The target is TusA from Alphaproteobacteria, a small sulfurtransferase that relays sulfur between proteins. The site of interest is a helix together with the loop leading into it and a neighboring strand, and the binder is a nanobody.

Target sequence: MLLTPDTPDTALADLLAAAGIDAEAGHATLDARGLNCPLPVLKARKALAGLVPGARLVVVASDPMAVIDIPHLCTSEGHRLVASQVAGRLSAYLVEKGPTLSTPSGQET

Starting nanobody: QVQLVESGGGLVQAGGSLRLSCAASGSISNIEAMGWYRQAPGKQRELVAAITREGYTKYADSVKGRFTLSRDNAKNTVYLQMNSLKPEDTAVYYCNVLSLRQYWGQGTQVTVSS

Computed backbone of the complex, before any changes:
Amino acid sequence: MLLTPDTPDTALADLLAAAGIDAEAGHATLDARGLNCPLPVLKARKALAGLVPGARLVVVASDPMAVIDIPHLCTSEGHRLVASQVAGRLSAYLVEKGPTLSTPSGQET
Amino acid sequence: QVQLVESGGGLVQAGGSLRLSCAASGSISNIEAMGWYRQAPGKQRELVAAITREGYTKYADSVKGRFTLSRDNAKNTVYLQMNSLKPEDTAVYYCNVLSLRQYWGQGTQVTVSS
């Protein structure tokens, strides 16, 4: 759970709201804050591998490279980047697991 | 919607230089990262270089030290300076915005002859 009722995180809550990401929609979640390249992308890839096509993953990151790496992961591996938002050093992404294809170039982005 | 206009391609001898430009227009308030992909005939499209609003860069290993990506945030324009060009750099180069909505232009052809 990215948000907890016991320890409010207004910066994260504001970021998710600005991204249009419903934190209570039951999406899979990856909290990658404090992790540096390449860890956010490696963990996102692992999380997506565990999802069925059409399922969604919320990724939250603080690495300045994530604004390149997460969208590029979606392009290269055939996932859809549904939403993204940056606020200061934080960024959030809603990624929809793409269909399982034999090549990444078989899906338009 | 974002529109991307690539320019600066052409034919050049090996060892030569070219400078590519990409200007973004339209609904541009969310351009956090921009960059260049390339696609040679029969190959998959690959990331060449990307740059964040703050100036952090990423380069493909095959172009490091030869290509330099820069960004003019006021103009929403990125420039790819390509030096020491090799025949292996021959491809269509596509500008891309790596934000919420990804758009691909028609590309600009770069041809490097020996």
């Amino acid at each position: 759970m990215l948000l907890t009722p016991d320890t409010p995180d207004t910066a994260l809550a504001d970021l998710l709201a600005a991204a249009g990401i419903d934190a209570e929609a039951g999406h899979a979640t990856l909290d990658a804050r404090g992790l540096n390249c390449p860890l956010p992308v490696l963990k996102a890839r692992k999380a997506l591998a565990g999802l069925v096509p059409g399922a969604r993953l919320v990724v939250v990151a603080s690495d300045p490279m994530a604004v390149i790496d997460i969208p590029h992961l979606c392009t290269s591996e055939g996932h859809r980047l549904v939403a993204s938002q940056v606020a200061g050093r934080l960024s959030a992404y809603l990624v929809e697991k793409g269909p399982t294809l034999s090549t990444p170039s078989g899906q338009e982005t | 919607q974002v529109q991307l206009v690539e320019s600066g391609g052409g034919l050049v001898q090996a060892g030569g230089s070219l400078r590519l430009s990409c200007a973004a227009s339209g609904s541009i308030s969310n351009i956090e990262a921009m960059g260049w992909y390339r696609q040679a005939p029969g190959k998959q499209r690959e990331l060449v270089a990307a740059i964040t609003r703050e100036g952090y860069t990423k380069y493909a290993d095959s172009v490091k030290g030869r290509f330099t990506l820069s960004r003019d945030n006021a103009k929403n324009t990125v420039y790819l300076q390509m030096n020491s060009l090799k025949p292996e750099d021959t491809a269509v180069y596509y500008c891309n915005v790596l934000s919420l909505r990804q758009y691909w232009g028609q590309g600009t052809q770069v041809t490097v002859s020996s």

Residues are numbered sequentially along each chain, without an antibody numbering scheme. All structures and rankings here are computed, and no binding has been measured at the bench.

On the target, the loop supplies P64 and M65, the helix V67, I68, D69, P71, H72 and T75, and the strand L81 through V86. Binder A33, A50, T52 and L98 gather around target V67 and I68, with L98 also reaching P71. Binder K58 forms a salt bridge with target D69, while binder Y56 meets P64 and E32 meets V86. Farther along the helix, framework residues Y37, L47 and W104 cover target H72 and T75, and binder Q102 hydrogen bonds to T75.

Each candidate is made from and compared with the template, the top-ranked design at that point.

## Candidate 1: I51D

I51D ranks about level with the template and is not kept. This CDR2 position only grazes target I68 with either side chain, which may be why the charge is tolerated. Elsewhere, binder L100 gains a backbone hydrogen bond with target S84, and binder Y37 loses its hydrogen bond to H72.

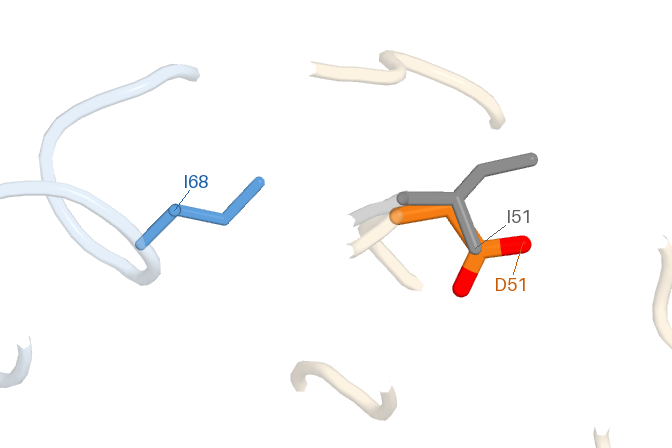
I51D near target I68, with the old side chain in gray, the new one in orange and target residues in blue. In every panel, a dashed line is a polar contact in that particular model; the description keeps to bonds found in a majority of the models.

## Candidate 2: K58I

With K58I, the candidate ranks far worse, and no reliable binding arrangement emerges. In the template, this CDR2 lysine lays its hydrocarbon stem along target M65 and I68 and pairs its charged tip with D69. Isoleucine is nonpolar like the stem but lacks the reach and the charge, so the missing salt bridge is a plausible cause.

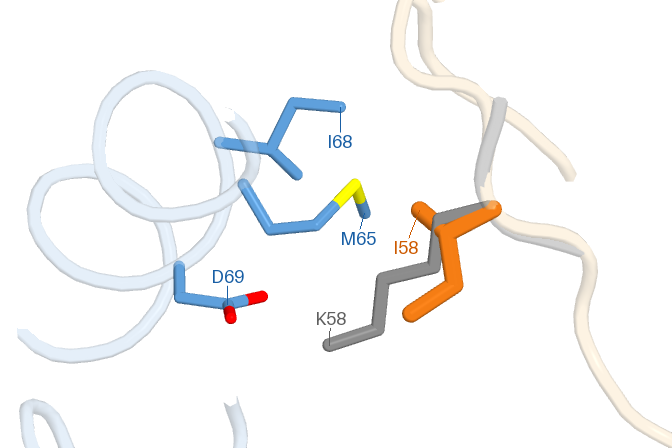
K58I overlaid on the template's pose, with target M65, I68 and D69.

## Candidate 3: E32D + L98Y

E32D + L98Y ranks far worse. In CDR1, the shorter aspartate still contacts target V86 and adds V67. In CDR3, tyrosine keeps target P71 but trades I68 for L81 on the strand. The ring may fit the helix less well than leucine, though the two mutations cannot be judged separately.

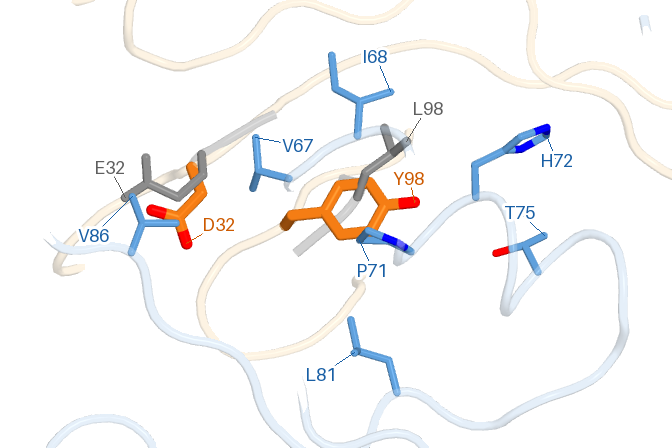
E32D + L98Y with target V67, I68, P71, L81 and V86.

## Candidate 4: A33G

A33G gives a far worse ranking, with no dependable placement of the binder. The CDR1 alanine rests its methyl group against target V67. Glycine removes that small hydrophobic contact and makes the backbone more flexible, and either effect could account for the drop.

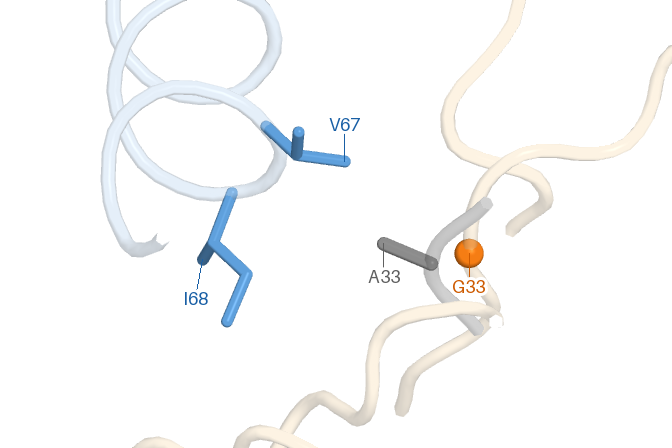
A33G beside target V67 and I68.

## Candidate 5: K58R

K58R leaves the ranking essentially unchanged, and the template keeps its lysine. Arginine reproduces the contacts with target M65 and I68 and the salt bridge to D69. Set against K58I, this suggests that the position needs a long, positively charged side chain, and that either of these will serve.

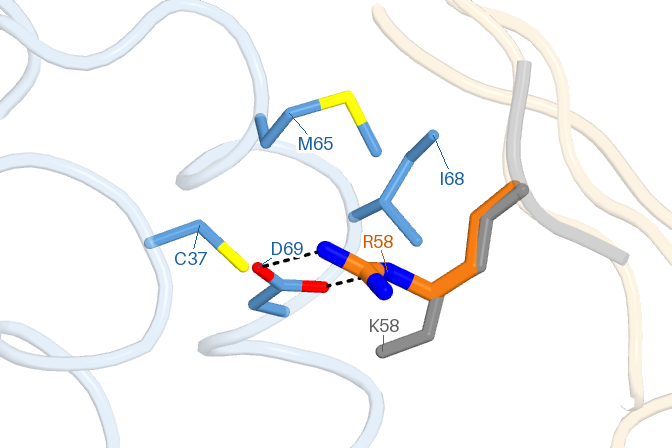
K58R with target M65, I68 and D69.

## Candidate 6: L98W

The single mutation L98W ranks far worse. Tryptophan keeps target P71, reaches L81 and S84, and hydrogen bonds to S84, but it gives up I68. Binder A33 also comes away from target V67. The indole is probably too bulky to sit as leucine does, and its new strand contacts do not compensate.

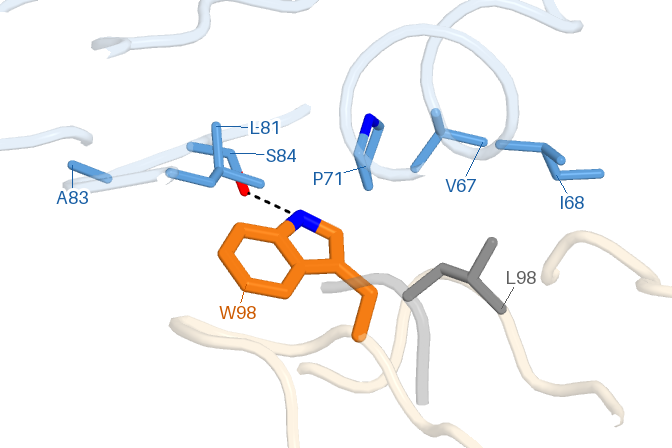
L98W among target V67, I68, P71, L81 and S84.

## Candidate 7: E32L + L98R

Combining E32L + L98R ranks far worse and leaves the docking uncertain. Leucine at binder position 32 seems chemically compatible with target V86, whereas arginine at 98 would bring a charge to the nonpolar I68 and P71. That makes L98R the likelier culprit, but neither mutation is tested alone.

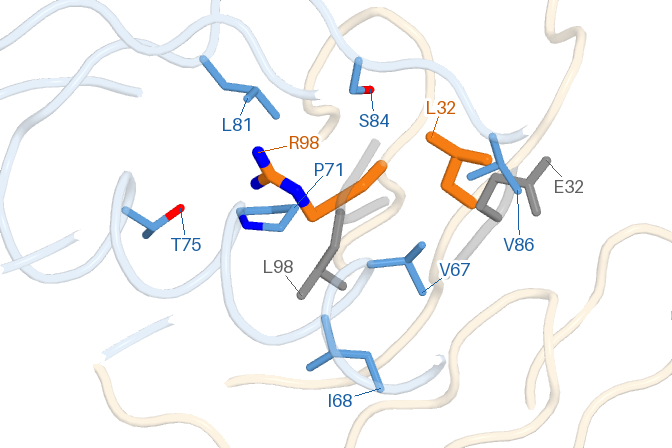
E32L + L98R overlaid on the template's pose, with target I68, P71 and V86.

## Candidate 8: A50P + L98F

A50P + L98F ranks far worse than the template. The binder shifts on the target. Its CDR2 proline still touches target I68, while the phenylalanine leaves I68 and lies against V67, P71 and L81. Binder A33 loses target V67, and binder Y37 loses both T75 and its hydrogen bond to H72. Either the ring's bulk or proline's constraint on the backbone could drive the shift.

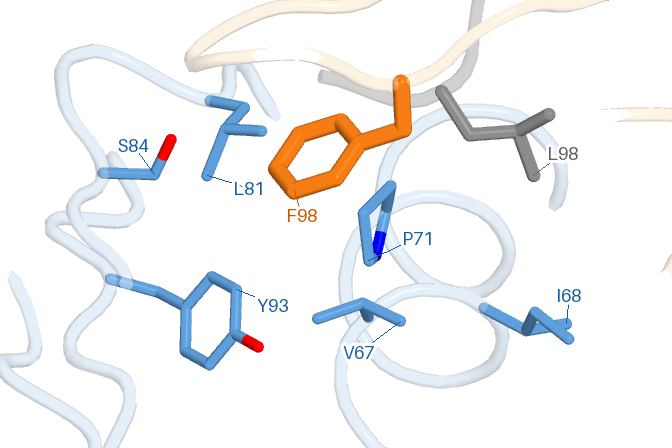
L98F with target V67, I68, P71 and L81.

## Candidate 9: K58A + L98V

For K58A + L98V the ranking is far worse, and the complex is too uncertain to read contacts from. Alanine cannot form the salt bridge to target D69, and valine has less reach toward I68 and P71 than leucine. Given K58I, losing the lysine might be enough, so this says little about valine itself.

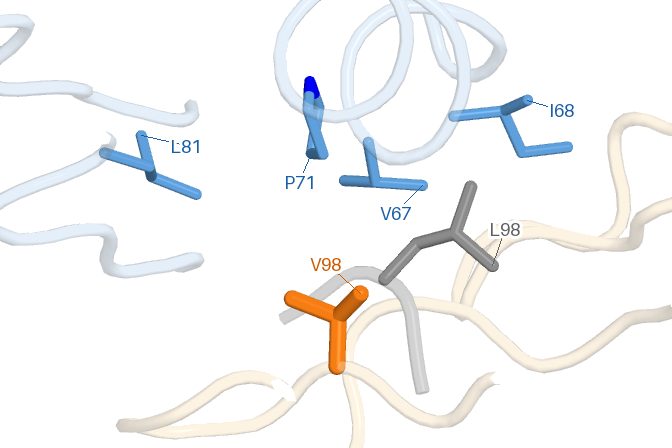
L98V overlaid on the template's pose, with target V67, I68, P71 and L81.

## Candidate 10: T52W

T52W ranks far worse, without a trustworthy bound structure. The CDR2 threonine sits directly against target V67 and I68. Tryptophan could suit such a hydrophobic surface if it had room, but here it probably holds the partners apart.

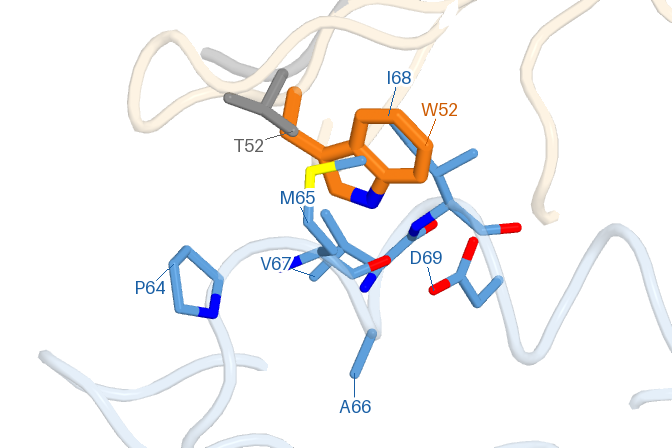
T52W overlaid on the template's pose, with target residues P64 through D69.

## Candidate 11: L98Y + Q102A

The CDR3 pair L98Y + Q102A also ranks far worse and yields no convincing complex. Tyrosine replaces the leucine that meets target I68 and P71, and alanine cannot supply glutamine's hydrogen bond to T75. How much each contributes is unresolved.

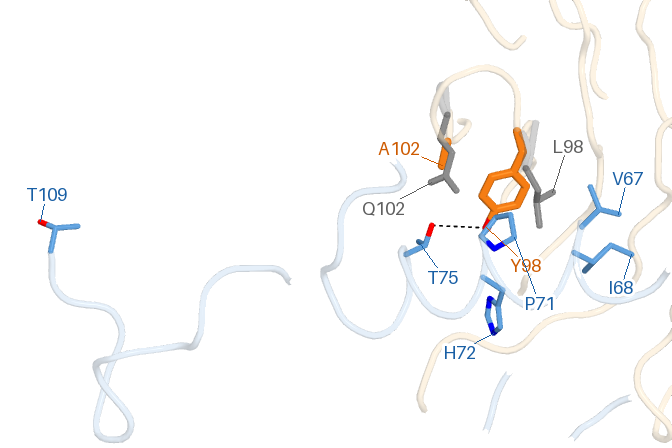
L98Y + Q102A with target I68, P71, H72 and T75.

## Candidate 12: Y56R

With Y56R, the design ranks far worse. The CDR2 tyrosine lies against target P64, whereas arginine only brushes C37, D63, P64 and M65. The binder moves, and its A33, Y37 and L98 lose contact with target V67, T75 and P71, respectively. A flat ring against proline may help hold the whole binder in position, a job the flexible arginine seems unable to do.

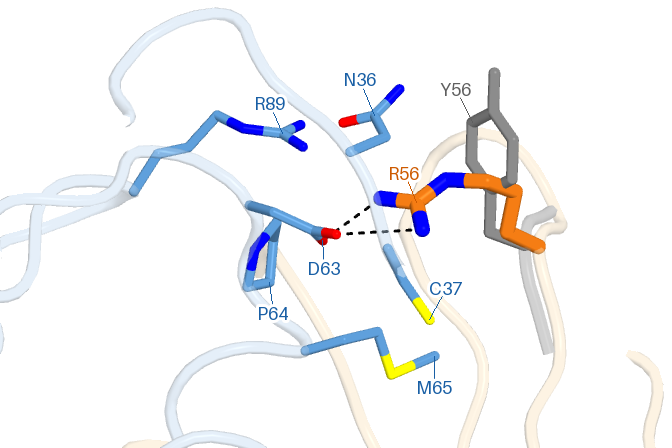
Y56R with target C37, D63, P64 and M65, with the template binder overlaid on the new pose.

## Candidate 13: A50T

A50T ranks about the same and is not carried forward. Threonine touches target I68 as alanine does, so there appears to be room for a little extra volume. Binder L98 moves from target I68 to V67, and L100 gains a backbone hydrogen bond with S84. Meanwhile, binder A33 loses target V67 and Y37 loses its hydrogen bond to H72.

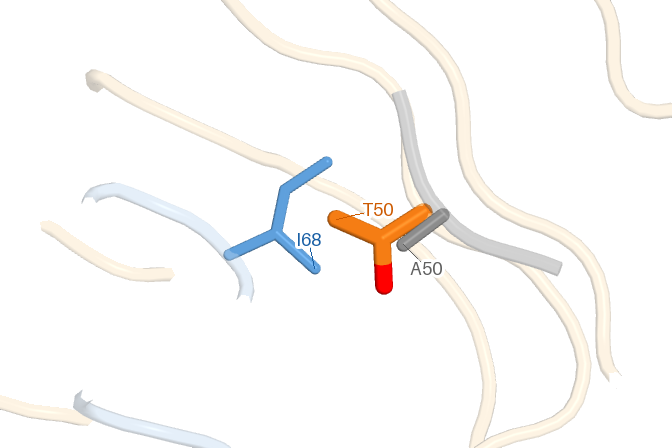
A50T against target I68.

## Candidate 14: A33I + L98Y

A33I + L98Y ranks far worse, and the binder has no well-defined position. Both mutations add bulk at the target helix, beside V67 for residue 33 and beside I68 and P71 for residue 98. Crowding is a reasonable guess, but with L98Y present, the effect of isoleucine is unknown.

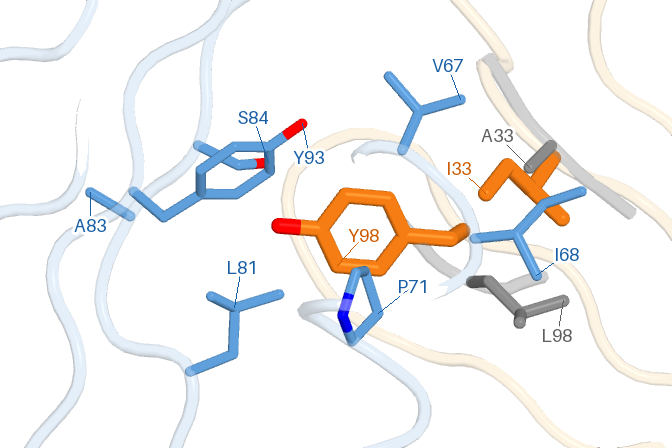
A33I + L98Y overlaid on the template's pose, with target V67, I68, P71 and L81.

## Candidate 15: T52I + L98Y

The ranking for T52I + L98Y is far worse, again without a credible complex. Isoleucine swaps threonine's hydroxyl for a larger nonpolar group next to target V67 and I68. Every candidate containing L98Y has dropped sharply, which casts suspicion on the tyrosine and leaves T52I undecided.

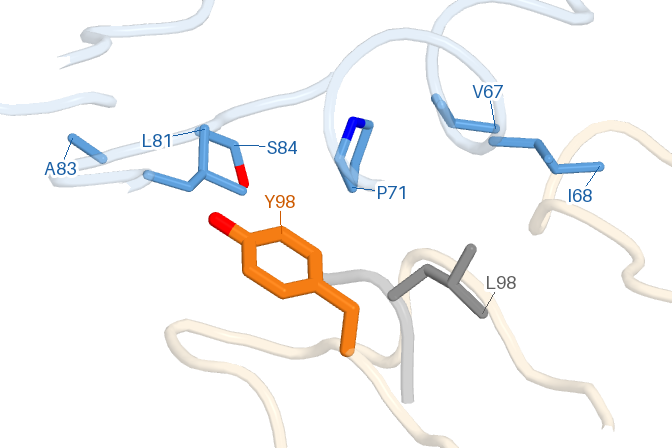
L98Y overlaid on the template's pose, with target V67, I68, P71 and L81.

## Candidate 16: S99A

S99A ranks better and becomes the template. The CDR3 serine only skims target L81 and S84. With alanine, the backbone at 99 hydrogen bonds to S84, and binder L100 pairs with S84 backbone to backbone. Binder Y56 gains target M65 and L98 moves from I68 to V67, while A33 loses V67 and Y37 loses its hydrogen bond to H72.

Alanine may help the loop settle against the target strand. However, the L100 backbone bond also appears with I51D and A50T, where the ranking holds steady, so that bond alone does not explain the gain.

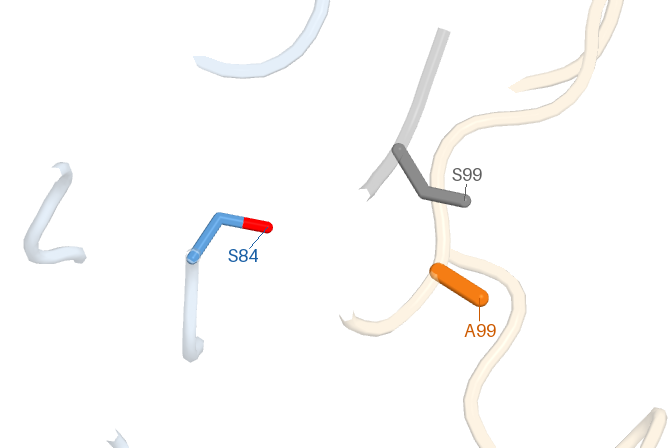
S99A beside target S84.

## Candidate 17: E54W + Y56H

E54W + Y56H makes no real difference to the ranking, so the S99A template stays. Binder position 54 has no consistent target contact with either side chain. Histidine at 56 preserves tyrosine's contacts with target P64 and M65. Considered with Y56R, this suggests that a flat ring matters more than tyrosine's hydroxyl.

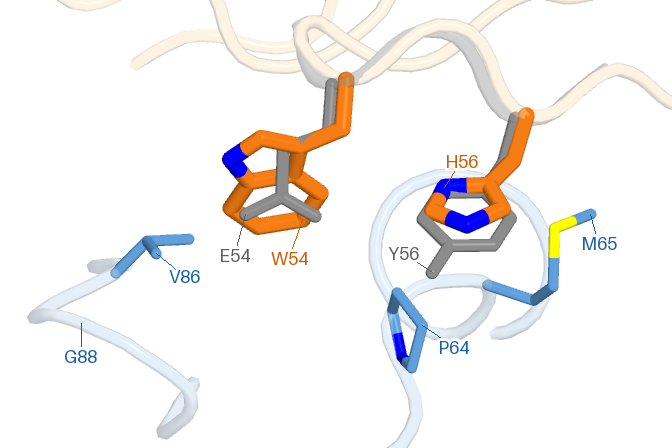
E54W + Y56H with target P64, M65 and V86.

## Candidate 18: L100H + R101I

L100H + R101I ranks better, and both CDR3 mutations join S99A in the template. Histidine retains the hydrogen bonds that the binder backbone at 100 makes with target S84 and adds one from its side chain to the S84 backbone. Arginine at 101 only brushes S84, while isoleucine lies lightly along target L81 through S84. Binder A33 regains target V67, and A99 loses its bond to S84.

An exposed strand edge offers backbone groups that a polar ring can satisfy, and isoleucine favors an extended backbone. Either could help, and the credit belongs to the pair.

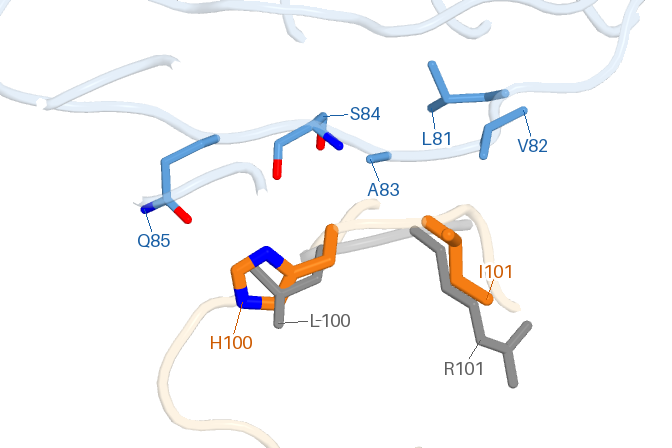
L100H + R101I along target L81, V82, A83, S84 and Q85.

## Candidate 19: Q102F

Q102F ranks worse and is dropped. In the current template, the CDR3 glutamine touches target P71 and hydrogen bonds to T75. Phenylalanine keeps P71 but has no polar group for T75. Binder H100 picks up target A19 and A83, while binder E32 and A33 both lose V67. The lost hydrogen bond and the looser CDR1 contact probably outweigh the additions.

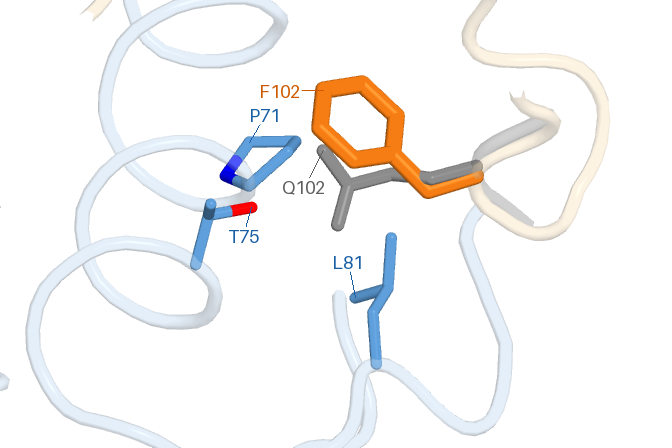
Q102F with target P71, T75 and L81.

## The resulting design

The best design overall is candidate 18, carrying S99A + L100H + R101I. It ranks far better than the starting nanobody, and its interface is predicted with confidence.

Final nanobody: QVQLVESGGGLVQAGGSLRLSCAASGSISNIEAMGWYRQAPGKQRELVAAITREGYTKYADSVKGRFTLSRDNAKNTVYLQMNSLKPEDTAVYYCNVLAHIQYWGQGTQVTVSS

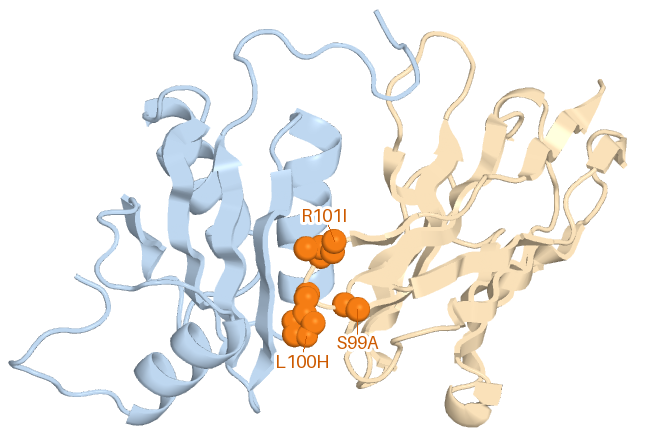
The final complex, with the target in pale blue, the binder in pale orange and the side chains that differ from the start as orange spheres.

## What this target wants

The predictions favor a close fit of small or medium side chains over target V67, I68 and P71. In the binder, that means alanine at 33, alanine or threonine at 50, threonine at 52 and leucine at 98. Glycine at 33 and tryptophan at 52 or 98 each rank far worse on their own. No candidate that replaces L98 holds its rank, although most carry a second mutation.

Around that patch, the favored binder has lysine or arginine at 58 to pair with target D69, a ring such as tyrosine or histidine at 56 against P64 and M65, and glutamine at 102 to hydrogen bond with T75. Isoleucine at 58, arginine at 56 and phenylalanine at 102 are best avoided. Binder Y37, L47 and W104 cover target H72 and T75, but alternatives there are untested.

The predicted gains come from CDR3 where it meets the target strand. They favor alanine at binder position 99 and the histidine and isoleucine pair at 100 and 101, with residue 100 hydrogen bonding to target S84 through both backbone and side chain.